# Nanobody substitutions against UPF0201 protein ANME2D_01094

Target, the archaeal UPF0201 protein ANME2D_01094: MNITVRISALIYPTEVEERVRTAITNLFPIELHLQDFGVPRLYSEGNLESLRKLHMLLREVRILDTARSVLLAGIRGSTTQFSLNKQVAFIGGVNFPAVEESLGSIYVDISAESKEDLLKIIDWLAPQTIDGKPIEEIEL

Starting nanobody binder, numbered sequentially along the chain: EVKLVESGGGLVQPGGSLRLSCAASGSDVYSLAMGWYRQTPGKQRDLVADIEFFGDTYYGDSVKGRFTISRDNTKNTVYLQMNSLKPEDTAVYYCYGLNWSFEGYWGQGTQVTVSS

A model of the two together, with the target as the first chain:
Amino acid sequence: MNITVRISALIYPTEVEERVRTAITNLFPIELHLQDFGVPRLYSEGNLESLRKLHMLLREVRILDTARSVLLAGIRGSTTQFSLNKQVAFIGGVNFPAVEESLGSIYVDISAESKEDLLKIIDWLAPQTIDGKPIEEIEL
Amino acid sequence: EVKLVESGGGLVQPGGSLRLSCAASGSDVYSLAMGWYRQTPGKQRDLVADIEFFGDTYYGDSVKGRFTISRDNTKNTVYLQMNSLKPEDTAVYYCYGLNWSFEGYWGQGTQVTVSS
Repeated sequence: MNITVRISALIYPTEVEERVRTAITNLFPIELHLQDFGVPRLYSEGNLESLRKLHMLLREVRILDTARSVLLAGIRGSTTQFSLNKQVAFIGGVNFPAVEESLGSIYVDISAESKEDLLKIIDWLAPQTIDGKPIEEIEL
Repeated sequence: EVKLVESGGGLVQPGGSLRLSCAASGSDVYSLAMGWYRQTPGKQRDLVADIEFFGDTYYGDSVKGRFTISRDNTKNTVYLQMNSLKPEDTAVYYCYGLNWSFEGYWGQGTQVTVSS
């Protein structure tokens, strides 16, 4: 399955770049690059392997219902776009922010070749649950 | 190809207001982080305001509280509402856009002059 995962987070003047790097790599262990166009940011482009740690963390934190809702709500065509709490990520946690964060979020775009493939990725990341437990786990 | 077209610049008295527009074509504004730089001759370009992919906003310290950036998805346009204008706000204002592949785009600029 061919997918593109794009990840970024802003570096505000009051932030330390290395801490922003840690926030991202705690969730996405991927090589980061600096973009100094507009507000400075760290960014990367990855693939399905880039999502495997997030897959594990969503289960450890037990937020699959929230994750599924966020991923479905972010769908536009064959992509989904969502945000993750940057400060929570710095301490190794996962949180989907409900309101604008003062120092920005970690921004994620997952693009598949088709909406069918995108829905399989969403089912893999955040399957339907009963009492917080997956009804079915799929393999990719 | 993404194109950005600014409008709304002009001459205004101190304390006045002005609204700049940046119309995008070739991409939806949802697909762009967008914002405004300004440049005074002989000085480095200042980041004025930014609106990110999900609507998060950033403002330069000198304009915070006076300027508001917003996005109208139906018109595919980003606005900069500038209130309480000061002579030091005089500059050429450039719209910019950044796509999810982190490719950058610039408008051609619009002059704002704040003078008695």

All structures and binding effects described here were predicted by computation, and none was measured in a laboratory.

## Step 1: p.Trp100Phe + p.Gly104Pro

Relative to the starting design, this pair was computed to be strongly unfavorable. The binder's Trp100, in CDR3, had lain across target strand residues Arg6, Gln81, Tyr107, Val108 and Asp109, and the smaller phenylalanine no longer reached Tyr107 or Val108. Proline at binder position 104 made closer contact with target Phe37, but may have strained the backbone. The two effects could not be separated.

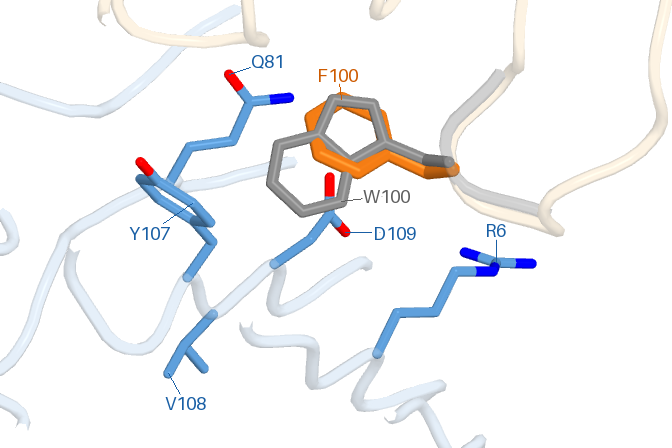
The p.Trp100Phe site with target Arg6, Gln81, Tyr107, Val108 and Asp109, showing the old side chain in gray, the new in orange and target residues in blue. Each close-up shows one of several predicted models, with close polar atoms joined by dashes; the discussion ignores those that don't recur across predictions.

## Step 2: p.Gly55Asp + p.Tyr105His

The calculation favored this pair, which became the current lead. In CDR2, Gly55 had made no steady contact, whereas aspartate grazed target Glu100. Histidine in CDR3 brushed target Phe37, as tyrosine had. The binder's Thr57 gained a hydrogen bond to target Glu100, while its Leu47 lost contact with target Gly38. The benefit may have been indirect, and neither substitution could yet be credited.

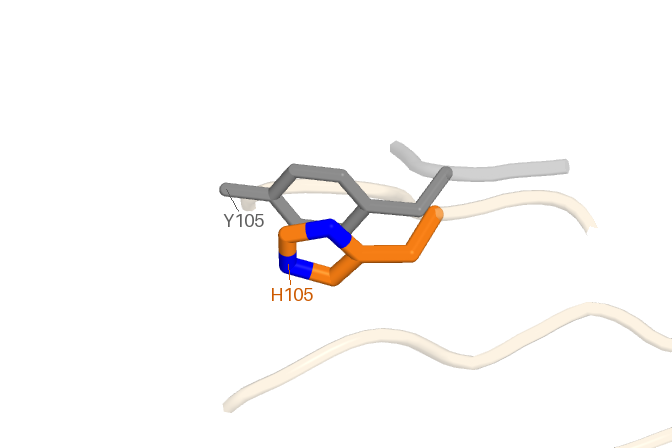
The p.Tyr105His site, with no target residue near enough to be drawn.

## Step 3: p.Trp100Phe

On its own, this substitution was disfavored by the calculation. Tryptophan had hydrogen-bonded to target Gln81 and covered Tyr107, Val108 and Asp109. Phenylalanine offered only a backbone hydrogen bond to target Arg6, and the binder's Thr57 and Ser101 lost hydrogen bonds too. An aromatic ring alone seemed insufficient for this broad patch.

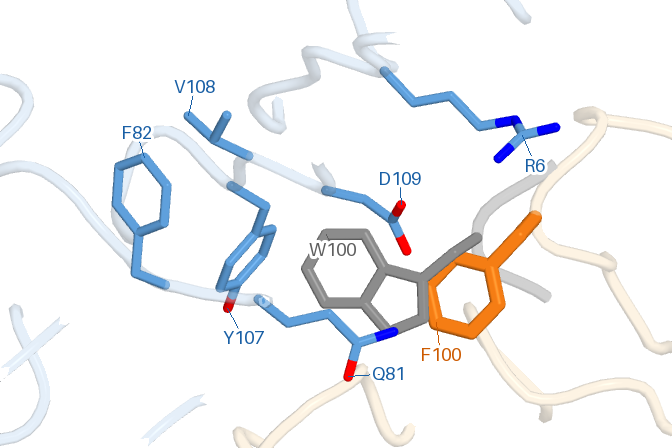
The p.Trp100Phe site with target Arg6, Gln81, Tyr107 and Asp109.

## Step 4: p.Ala33Trp

This CDR1 substitution was computed to be highly unfavorable. Alanine had made glancing contact with target Arg41, and with tryptophan the binder could not be placed reliably. The large ring probably had no room beside that arginine.

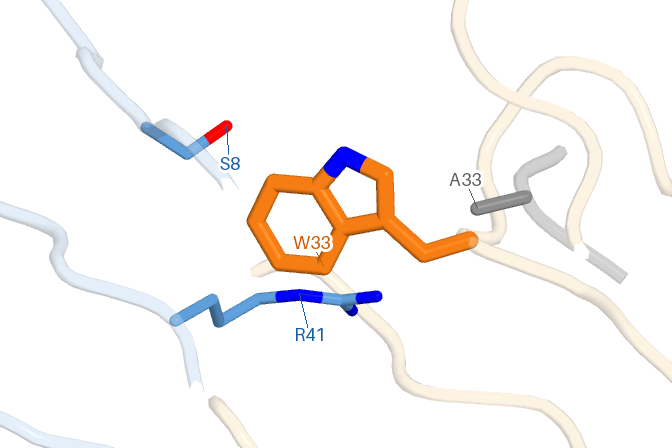
The p.Ala33Trp site with target Ser8 and Arg41.

## Step 5: p.Tyr30Gly + p.Asp55Leu

The calculation disfavored this combination. Tyr30 in CDR1 had rested against target Arg76, whereas glycine only skimmed target Gln81. Leucine, like aspartate, hardly met target Glu100. The binder's Thr57, Trp100 and Ser101 lost hydrogen bonds, although Leu98 and Trp100 picked up some packing. Either substitution could have been responsible.

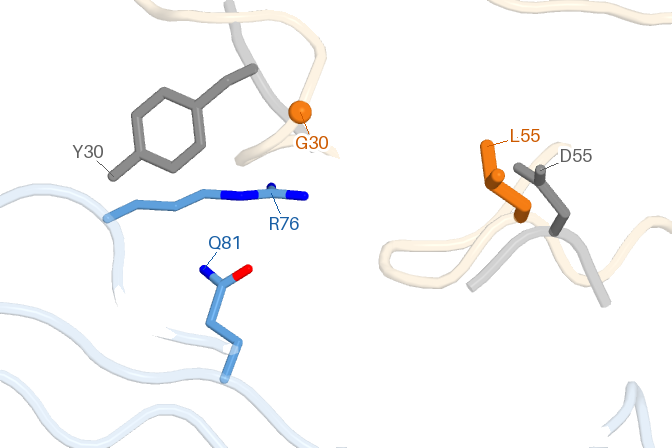
The p.Tyr30Gly + p.Asp55Leu sites with target Arg76 and Gln81.

## Step 6: p.Tyr58Phe + p.Phe102Tyr

This exchange was computed to be about neutral and was not retained. Phe58 in CDR2 kept contact with target Tyr12 and Val39 but lost Pro13. Tyr102 in CDR3 preserved the contacts with target Arg6, Ser8, Gln35, Arg41 and Tyr43, adding a hydrogen bond to Ser8. Either the rings mattered more than the hydroxyls, or opposing effects canceled.

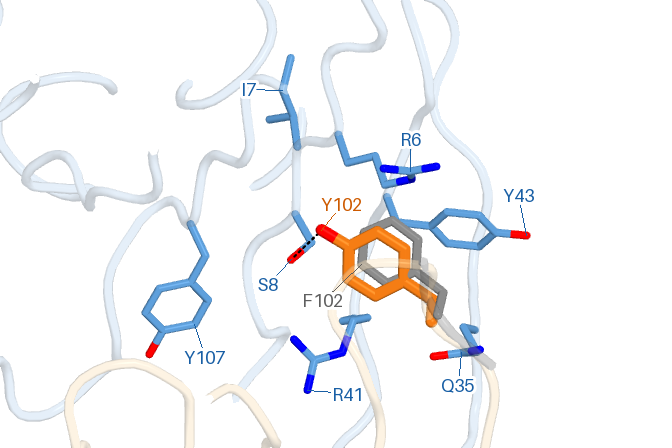
The p.Phe102Tyr site with target Arg6, Ser8, Gln35, Arg41 and Tyr43.

## Step 7: p.Phe54Tyr + p.Asp56Leu

The calculation neither favored nor disfavored these CDR2 substitutions, so the current lead stood. Phe54 had met target Gln81, Phe82, Ser83 and Tyr107, of which tyrosine kept only Tyr107. Leu56 lay against target Tyr12 and Glu100, removing a like-charge approach to Glu100 but forfeiting a hydrogen bond to target Tyr107. Relief of repulsion may have offset the losses.

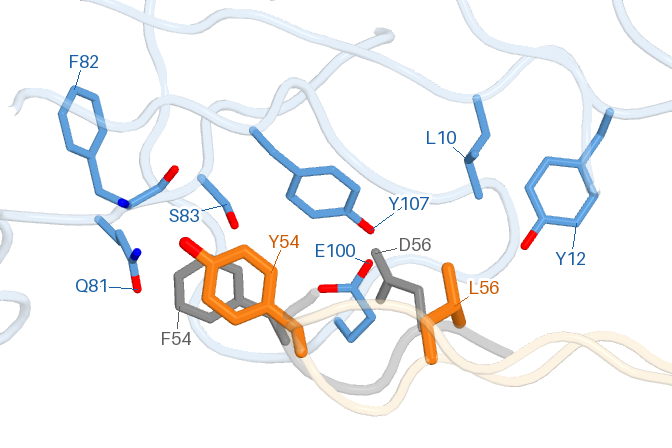
The p.Phe54Tyr + p.Asp56Leu sites with target Tyr12, Gln81, Phe82, Glu100 and Tyr107.

## Step 8: p.Trp100Gln

Glutamine here was computed to be unfavorable. It gave up tryptophan's contacts with target Gln81, Tyr107, Val108 and Asp109, and merely grazed Arg6. Being able to form hydrogen bonds apparently did not make up for losing a wide, flat ring.

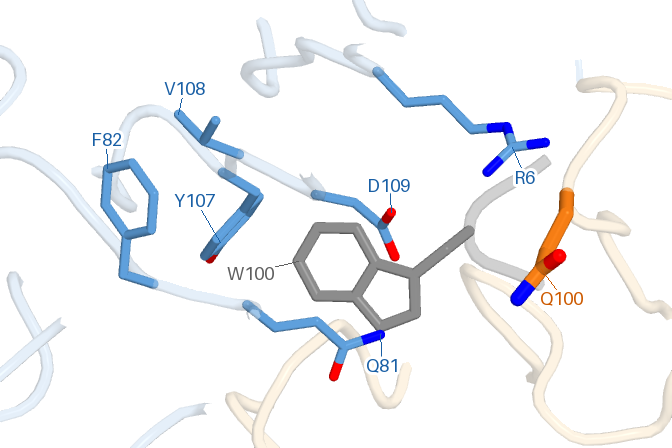
The p.Trp100Gln site with target Arg6, Gln81, Tyr107 and Asp109.

## Step 9: p.His105Tyr

Restoring tyrosine was favored by the calculation and gave a new current lead. Both side chains only brushed target Phe37, so the contacts did not explain the gain. The lead now differed from the start by p.Gly55Asp alone, which pointed to that substitution as the source of the benefit in step 2.

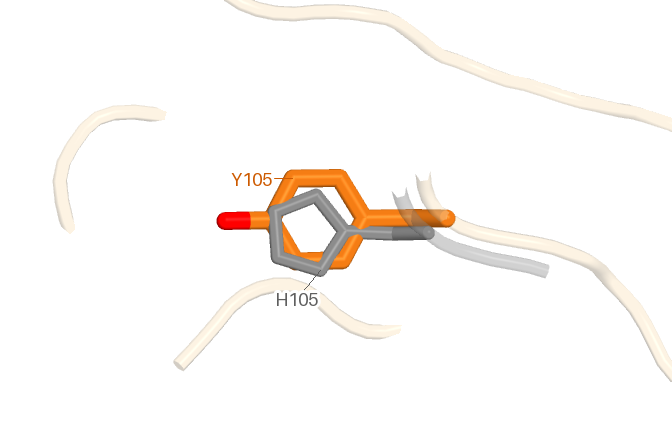
The p.His105Tyr site, with no target residue close enough to appear.

## Step 10: p.Phe53Arg

The calculation strongly disfavored this CDR2 substitution. Phenylalanine had leaned on target Tyr107, whereas arginine left no dependable model of the complex. Losing the aromatic contact and placing a positive charge near target Arg41 were both plausible causes.

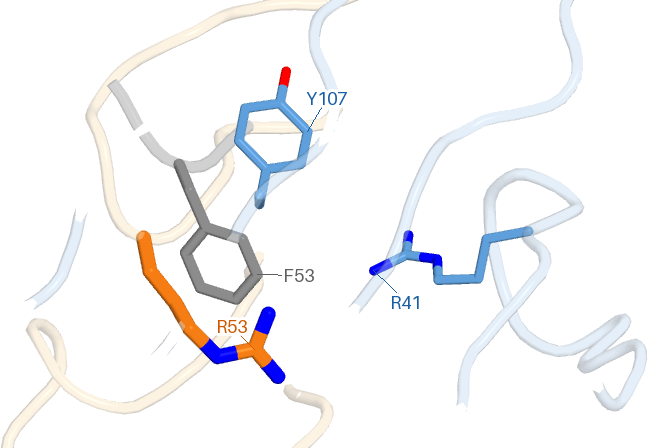
The p.Phe53Arg site with target Arg41 and Tyr107.

## Step 11: p.Trp100Ile

This substitution was computed to be unfavorable. Isoleucine still reached target Tyr107 and Asp109, and met Arg6 through both packing and a backbone hydrogen bond. However, it lost target Gln81 and Val108, and the CDR2 contacts shifted. A branched hydrophobic group seemed only a partial replacement for the indole ring.

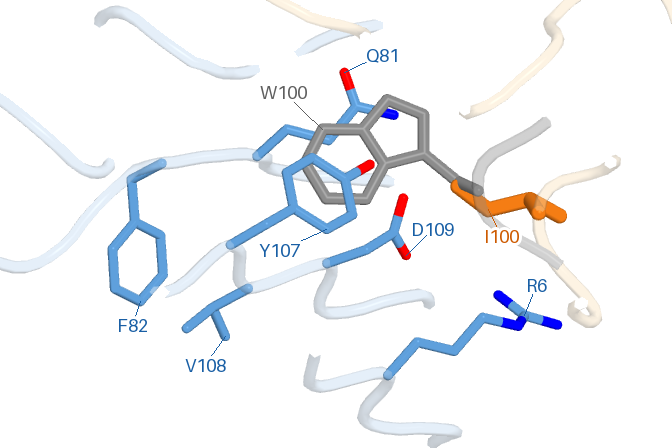
The p.Trp100Ile site with target Arg6, Gln81, Tyr107, Val108 and Asp109.

## Step 12: p.Phe102Ser

Serine was disfavored by the calculation. The backbone hydrogen bond to target Gln35 survived, as did contact with Tyr43, but the ring's contacts with target Arg6, Ser8 and Arg41 disappeared. Together with step 6, this suggested that the position needed enough bulk to span these strands.

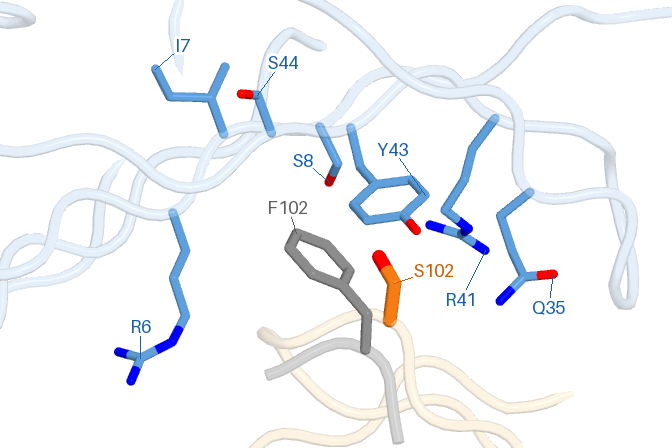
The p.Phe102Ser site with target Arg6, Ser8, Gln35, Arg41 and Tyr43.

## Step 13: p.Gly97Leu

This CDR3 substitution was computed to be favorable and was carried into the current lead. Leucine, like glycine, scarcely touched target Phe37, but contacts changed elsewhere. The binder's Leu32 gained target Arg41 and Tyr107, and its Phe53 gained Gln81. Its Phe54 left target Gln81, Phe82 and Tyr107 and now lay against Ser83, Pro97, Ala98 and Val99. Leucine may therefore have acted within the nanobody, repositioning the neighboring loops.

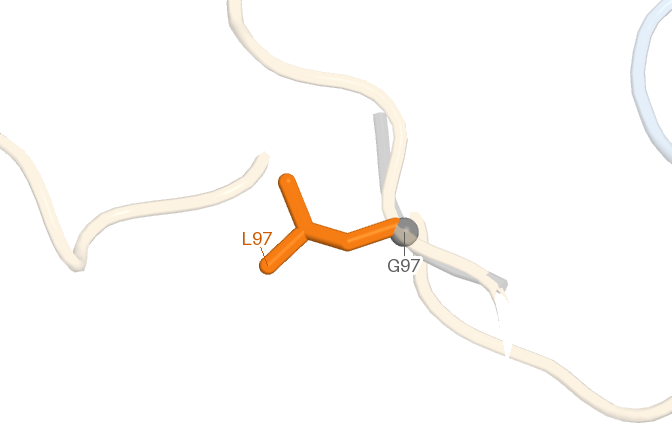
The p.Gly97Leu site, with no target residue within drawing range.

## Step 14: p.Tyr105Phe

Removing this hydroxyl was computed to be essentially neutral, and tyrosine stayed. Either ring made only marginal contact with target Phe37, so the hydroxyl appeared dispensable.

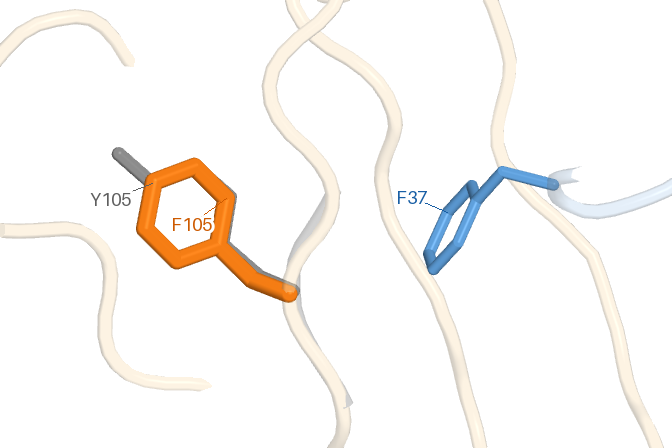
The p.Tyr105Phe site with target Phe37.

## Step 15: p.Phe53Tyr

The calculation showed no clear preference, and phenylalanine was kept. Tyrosine preserved the contacts with target Gln81 and Phe82, reached Tyr107 and hydrogen-bonded to the Gln81 backbone. A new hydrogen bond need not help, since a hydroxyl must give up bonds to water to form it.

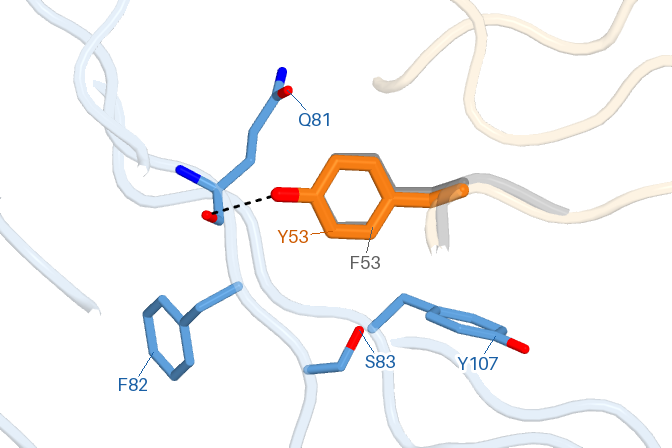
The p.Phe53Tyr site with target Gln81, Phe82, Ser83 and Tyr107.

## Step 16: p.Phe54Leu + p.Leu98Arg

This pair was heavily disfavored by the calculation. Leu54 lost target Pro97, Ala98 and Val99 and only grazed Ser83. In CDR3, Leu98 had sat against target Phe37 and Arg41. Arginine kept Phe37 and hydrogen-bonded to target Gln35, but brought its positive charge close to Arg41. The binder's Asp50, Asp56 and Thr57 also lost contacts. Repulsion and reduced packing may both have contributed.

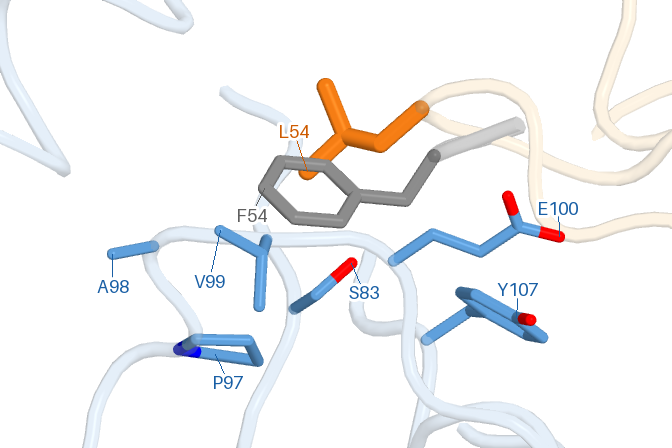
The p.Phe54Leu site with target Ser83, Pro97, Ala98 and Val99.

## Step 17: p.Trp100Ser

This substitution was computed to be very unfavorable. Serine abandoned target Gln81, Tyr107, Val108 and Asp109, making only a backbone hydrogen bond to Arg6. The binder's Leu32 and Phe53 lost contacts as well. Tryptophan had not been hydrogen-bonded to target Gln81 in this lead, so its value probably lay mainly in the surface it covered.

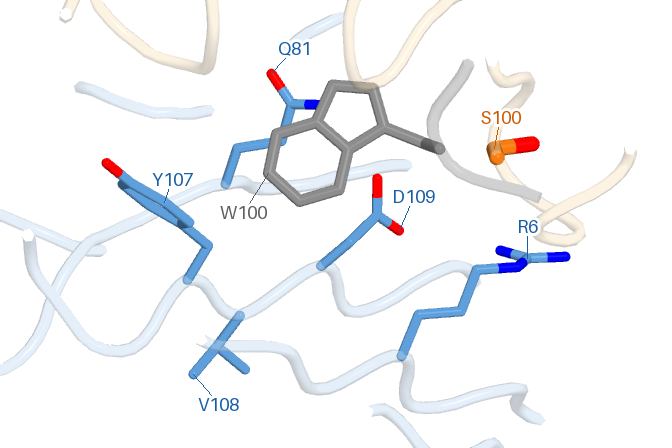
The p.Trp100Ser site with target Arg6, Gln81, Tyr107 and Asp109.

## The resulting design

The best design overall came from step 13 and carried p.Gly55Asp + p.Gly97Leu. The calculation strongly favored it over the start and modeled its interface confidently.

Final sequence: EVKLVESGGGLVQPGGSLRLSCAASGSDVYSLAMGWYRQTPGKQRDLVADIEFFDDTYYGDSVKGRFTISRDNTKNTVYLQMNSLKPEDTAVYYCYLLNWSFEGYWGQGTQVTVSS

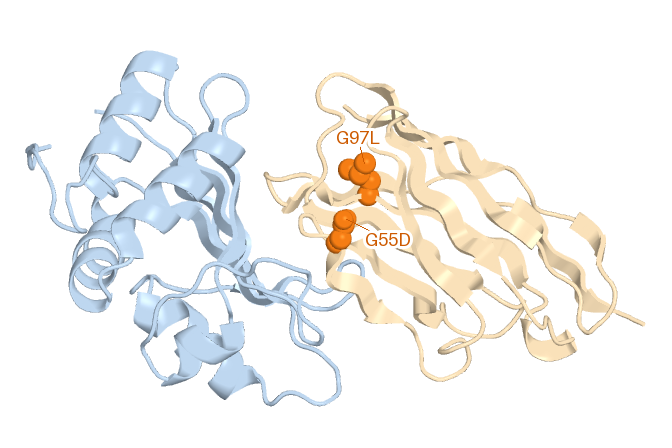
The whole final complex, with the target in pale blue, the binder in pale orange and side chains that differ from the start as orange spheres.

## What the predictions favored for this target

The predictions favored broad aromatic side chains against the target's strands. Binder position 100 preferred tryptophan, covering target Gln81, Tyr107, Val108 and Asp109, to every smaller residue tried. Position 102 suited phenylalanine against target Arg6, Ser8 and Tyr43, and position 53 suited it against Gln81 and Phe82. Tyrosine appeared tolerable at both.

Other binder contacts were tested only in pairs. Tyr30 met target Arg76, Phe54 met Pro97 through Val99, Tyr58 met Tyr12 and Val39, and Leu98 met Phe37 and Arg41. Asp56 hydrogen-bonded to the target's Glu101, Ser105 and Tyr107. The salt bridge from binder Glu52 to target Arg41 was never tested, nor were the contacts of binder Tyr37, Leu47, Tyr96 and Trp106 around the target's Phe37–Val39 loop.

The predictions also favored aspartate at binder position 55 and leucine at 97, although neither made much direct contact, and tyrosine or phenylalanine at 105. They argued against shrinking Trp100 or Phe102, putting a bulky ring at 33, and introducing arginine near target Arg41, at 53 and possibly at 98.